Designing a minibinder against a DUF2255 family protein

The starting design is a helical minibinder of 73 residues, modelled against a DUF2255 family protein from Actinomycetes. All structures and binding changes here come from computation, and none has been confirmed by measurement.

Target sequence: MSLLERTAVTPDAPELRAWTAAERELLDRAPLIRVAGVRDDATLRPFVLIGHVRVGPDELVRSLNGIGGTWYRGAVRTGRGEIDVDGRRIRVAFLPDAGREDEVDRALHARYGNDSGVRRMTSPRAREATLRVVPLV

Starting binder: SDDEIEAALSPEEKEAKRERFERNEREYDEAVAFAKRVAAPSGSPLVQNALLAFVAVVFEQRQDREEEEERRR

The binder's helix 3 makes most of the contact. Its Leu46, Asn49, Leu52, Ala53, Ala56 and Val57 cover a surface that includes target Pro31, Leu32, Leu64, Tyr112 and Met121, while its Glu60 and Asp64 add hydrogen bonds. Helix 2 lies across target Arg34, Pro46 and Phe47, and acidic residues in helix 1 pair with target arginines. Each trial modifies the parent, meaning the best design so far.

Trial 1 swaps Leu52 to Tyr; the binder is now predicted to bind far less readily. Leucine rests against target Pro31 and Leu32, and the variant has no reliable placement on the target. A bulky ring with a polar tip probably suits this nonpolar patch poorly.

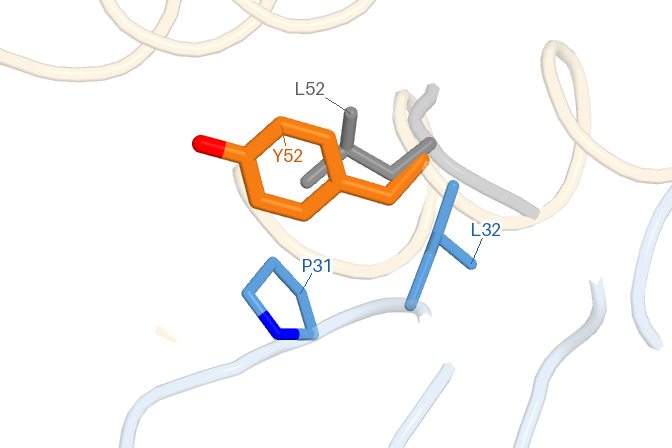
Leu52 to Tyr, with the old side chain in gray, the new one in orange, and target Pro31 and Leu32 in blue. The close-ups each come from a single predicted structure, whose polar contacts are dashed; the text goes by what most predictions agree on, which may be fewer bonds.

In trial 2, the variant with Asp29 to Ile, Leu46 to Val and Asn49 to Met shows greatly reduced predicted binding. In the parent, Asp29 pairs with target Arg34, Leu46 covers target Tyr112 and Gly113, and Asn49 hydrogen-bonds to the backbone of target Arg111. The variant's position is uncertain. Removing two polar partners and shortening the leucine could each contribute.

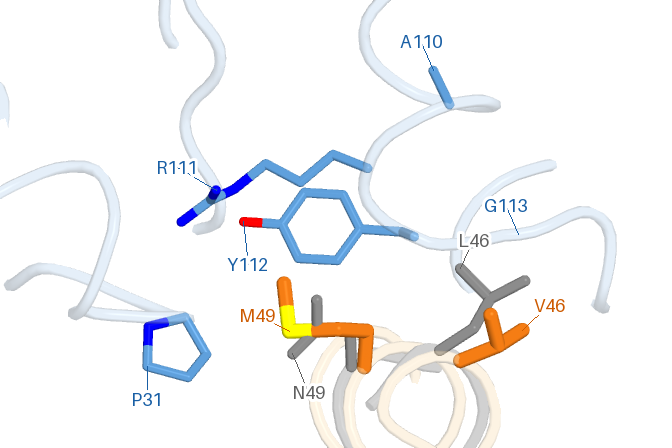
Asn49 to Met and Leu46 to Val, near target Pro31, Arg111, Tyr112 and Gly113.

Trial 3 puts Phe21 to Ile on the binder; computed affinity increases relative to the parent, and the swap is kept. The ring contacts target Pro46 and Phe47, whereas isoleucine holds only Pro46. Elsewhere, binder Gln61 gains a hydrogen bond to target Asn65, and binder Glu6 loses its salt bridge to target Arg39. These mixed changes do not clearly explain the gain.

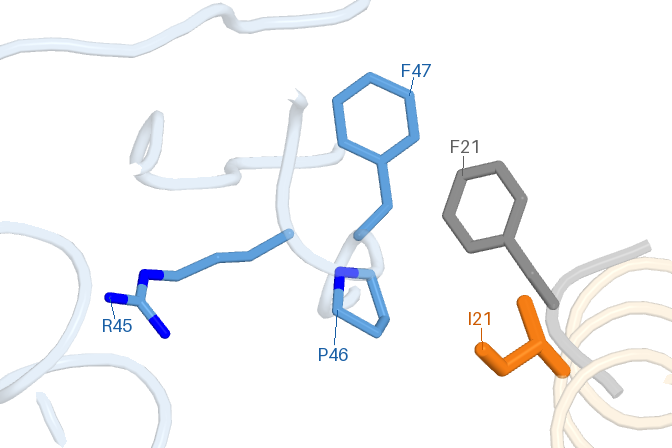
Phe21 to Ile, beside target Arg45, Pro46 and Phe47.

Introduced into the parent in trial 4, Asp2 to Gln produces no net change in predicted binding. The neutral amide gives up the salt bridge to target Arg73, while binder Glu6 recovers its bridge to target Arg39. One charge pair may offset the other. Asp2 stays.

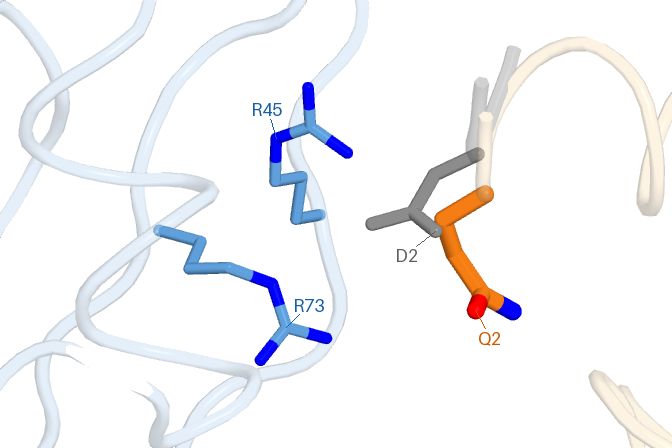
Asp2 to Gln, with target Arg45 and Arg73.

Trial 5 looks at Val57 to Gln. The prediction: it reduces binding. Glutamine keeps valine's contacts with target Leu64 and Arg120 and hydrogen-bonds to the backbone of target Gly117. However, binder Ala53 loses target Gly117 and Met121, and binder Ala56 loses target Ile50. The longer polar side chain may keep the helix from seating closely.

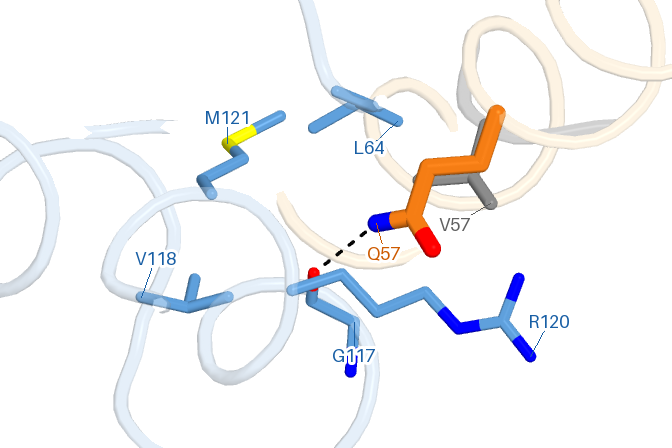
Val57 to Gln, among target Leu64, Gly117, Arg120 and Met121.

In trial 6, the computed verdict on Tyr28 to Asp, Gln48 to Met and Ala53 to Leu is essentially unchanged binding. Aspartate only grazes target Arg34, giving up tyrosine's packing and hydrogen bond. Methionine finds no lasting partner where glutamine brushes target Pro31. Leucine keeps alanine's contacts and adds target Val118. Gains and losses may cancel, or each swap may matter little. None is kept.

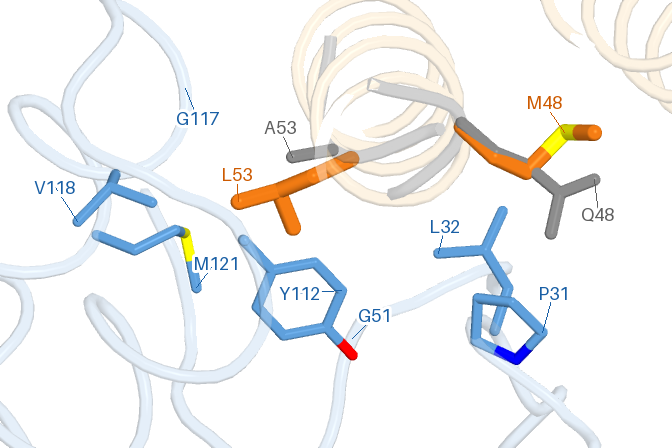
Ala53 to Leu and Gln48 to Met, near target Pro31, Tyr112, Val118 and Met121.

Trial 7 swaps Asn49 to His; the binder is now expected to bind less readily. Histidine retains the contacts with target Pro31 and Tyr112 and the hydrogen bond to the backbone of target Arg111, and it also leans on that arginine. The contacts do not explain the loss, though the smaller amide may fit more comfortably.

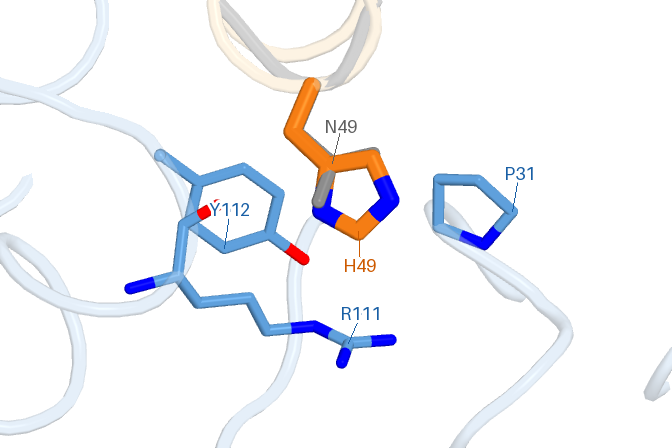
Asn49 to His, with target Pro31, Arg111 and Tyr112.

In trial 8, the Tyr28 to Ala variant shows improved predicted binding and becomes the parent. Tyrosine lies against target Arg34 and Leu49 and hydrogen-bonds to the backbone of target Phe47; alanine scarcely reaches the first two. Lost contacts cannot explain a gain by themselves, so perhaps accommodating the ring costs more than it returns.

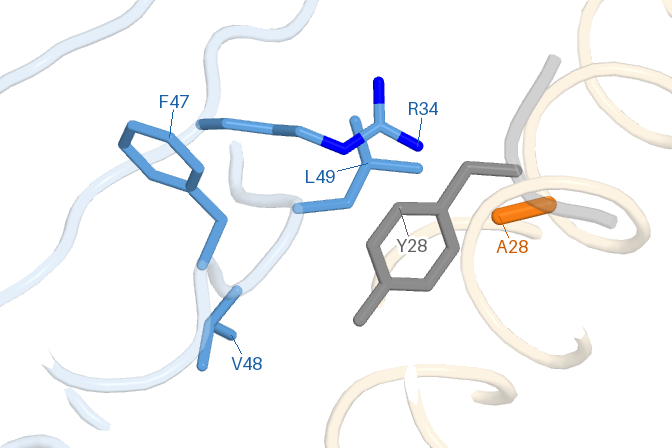
Tyr28 to Ala, facing target Arg34, Phe47 and Leu49.

Trial 9 puts Asp2 to Trp, Asn49 to Leu and Asp64 to His on the binder; computed affinity falls sharply relative to the parent. No dependable bound arrangement emerges. In the parent, these residues respectively pair with target Arg73, hydrogen-bond to the backbone of target Arg111, and hydrogen-bond to target Asn65 and Thr70. Disturbing several polar links is a plausible cause, but no single swap can be blamed.

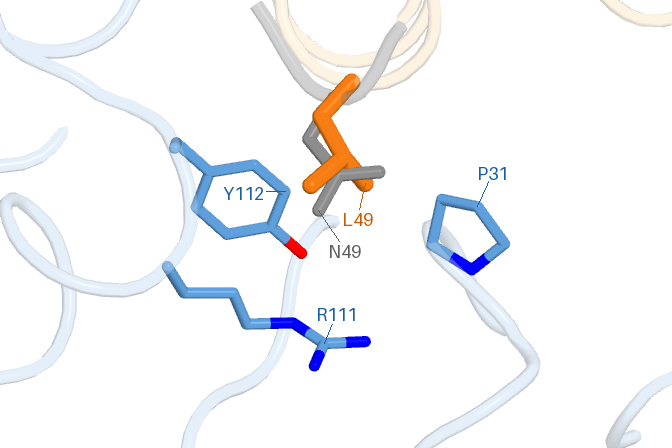
Asn49 to Leu, beside target Pro31, Arg111 and Tyr112.

Introduced into the parent in trial 10, Glu25 to Tyr produces no net change in modelled binding. Glutamate by now only skims target Arg34 and Phe47. The tyrosine residue hydrogen-bonds to both and settles against Phe47, yet the added contact brings no evident benefit. The parent stands.

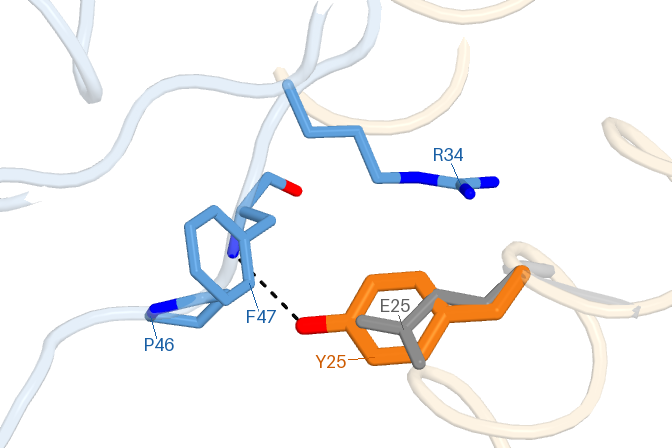
Glu25 to Tyr, near target Arg34, Pro46 and Phe47.

Trial 11 looks at Gln61 to Glu. The prediction: it does little to binding. The hydrogen bond to target Asn65 persists, and a salt bridge replaces the hydrogen bond and packing with target Arg120. The attraction may only repay the cost of taking water away from the charge. Gln61 stays.

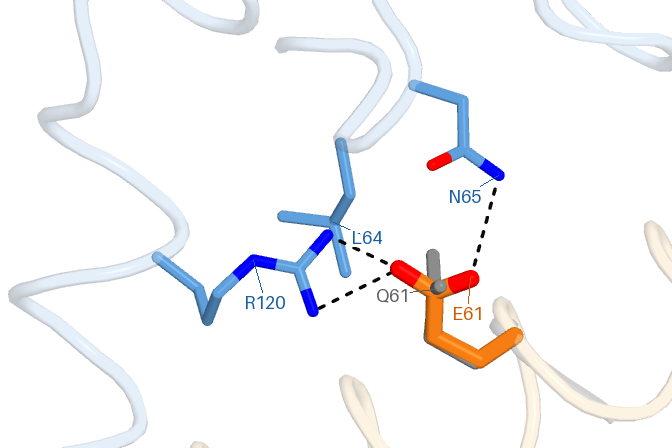
Gln61 to Glu, with target Leu64, Asn65 and Arg120.

In trial 12, the computed verdict on Ala53 to Tyr is about the same binding. The ring keeps target Tyr112, Gly117 and Met121 and also reaches target Gly51 and Val118, while binder Gln61 loses its hydrogen bond to target Asn65. The site appears to have room for bulk without rewarding it, and alanine remains.

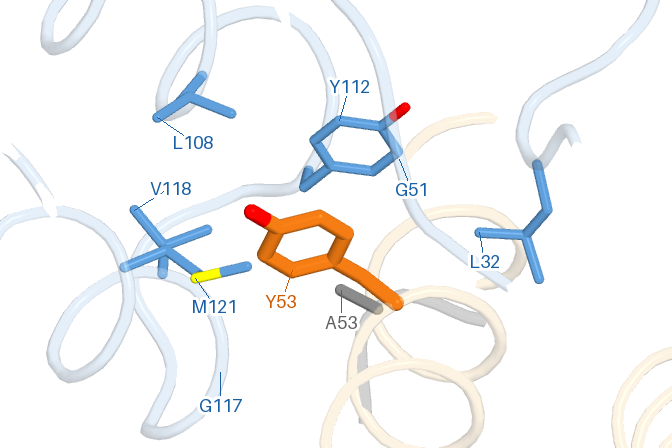
Ala53 to Tyr, among target Gly51, Tyr112, Val118 and Met121.

Trial 13 swaps Ile21 to Tyr, Glu25 to Tyr and Glu67 to Asp; the binder is now predicted to bind more readily, and all three carry forward. Binder positions 21 and 67 keep their respective partners, target Pro46 and Thr70. Binder Tyr25 lies against target Arg34 and Phe47, with a hydrogen bond between its backbone and that arginine. Since Glu25 to Tyr alone is neutral, the gain probably involves the other swaps or the combination.

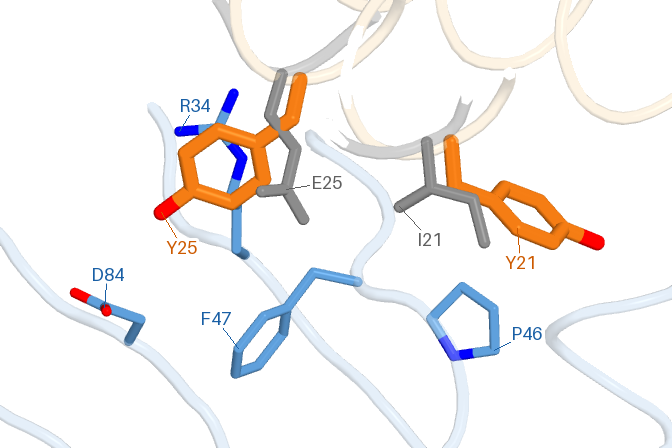
Glu25 to Tyr and Ile21 to Tyr, near target Arg34, Pro46, Phe47 and Asp84.

In trial 14, the variant with Ala28 to Leu, Leu52 to Ile and Gln61 to Leu shows much weaker predicted binding. Leu28 reaches target Leu49, and Ile52 keeps target Pro31 and Leu32. Leu61 still touches target Arg120 but cannot hydrogen-bond to it or to target Asn65. Those missing bonds, renewed bulk at 28 and altered branching at 52 are all possible causes.

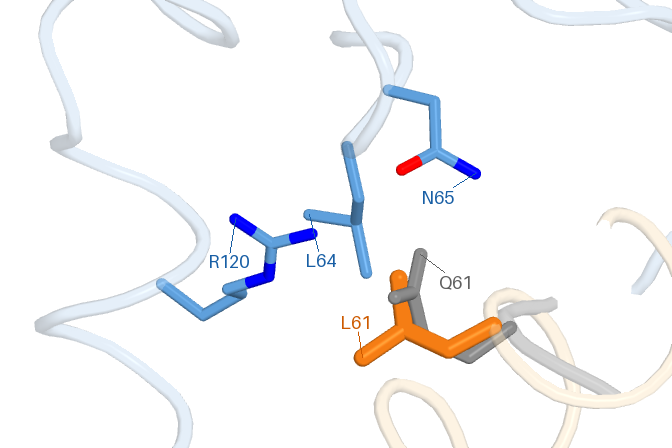
Gln61 to Leu, beside target Leu64, Asn65 and Arg120.

Trial 15 puts Tyr21 to Asp, Glu60 to Gln and Gln63 to Asp on the binder; computed affinity decreases relative to the parent. Asp21 still meets target Pro46. Gln60 keeps the hydrogen bond to the backbone of target Leu64 and adds one to that of target Leu49, but loses target Trp71. The shorter Asp63 no longer bonds to the backbone of target Phe47. Either loss could matter, as could the new charge at 21.

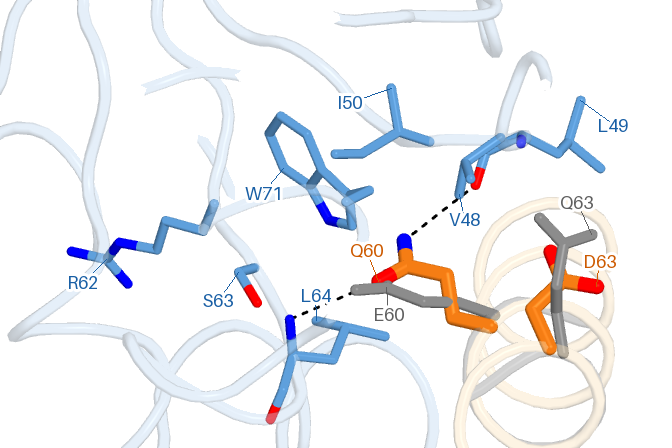
Glu60 to Gln and Gln63 to Asp, with target Val48, Leu49, Leu64 and Trp71.

Introduced into the parent in trial 16, Tyr25 to Glu produces no net change in predicted binding. Close contact with target Arg34 and Phe47 fades to a light touch, again suggesting that this ring contributes little by itself. Tyr25 stays.

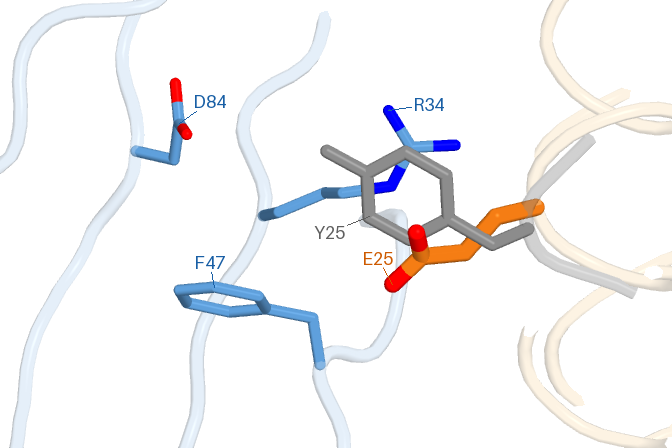
Tyr25 to Glu, near target Arg34, Phe47 and Asp84.

The best design is that of trial 13, predicted to bind far better than the start. Its net swaps are Phe21 to Tyr, Glu25 to Tyr, Tyr28 to Ala and Glu67 to Asp.

Final binder: SDDEIEAALSPEEKEAKRERYERNYREADEAVAFAKRVAAPSGSPLVQNALLAFVAVVFEQRQDREDEEERRR

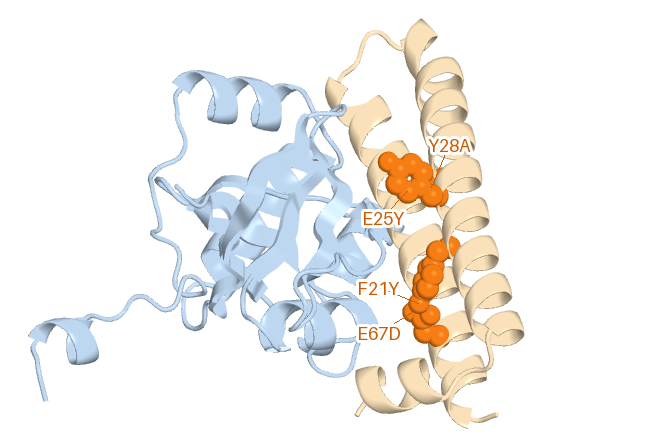
The final complex, with the target in pale blue, the binder in pale orange and side chains that differ from the start as orange spheres.

The predictions favor a closely seated helix 3, with leucine at 52 over target Pro31 and Leu32, compact valine at 57 by target Leu64 and Gly117, and asparagine at 49 bonding to the backbone of target Arg111. Tyrosine, glutamine and histidine at those respective positions are best avoided, whereas position 53 accepts a large side chain. Binder Glu60, Gln61 and Asp64 supply hydrogen bonds around target Trp71, Asn65 and Thr70. These look worth preserving, although the evidence comes from combined swaps, and glutamate also serves at 61.

On helix 2, the predictions favor alanine over tyrosine at 28 and isoleucine over phenylalanine at 21, where tyrosine also works in combination. Position 25 takes glutamate or tyrosine. Helix 1 offers acids to the target's arginines, though Asp2 appears replaceable. Overall, the predictions favor snug nonpolar packing flanked by polar partners, and give little reason to enlarge a side chain simply to touch more of the target.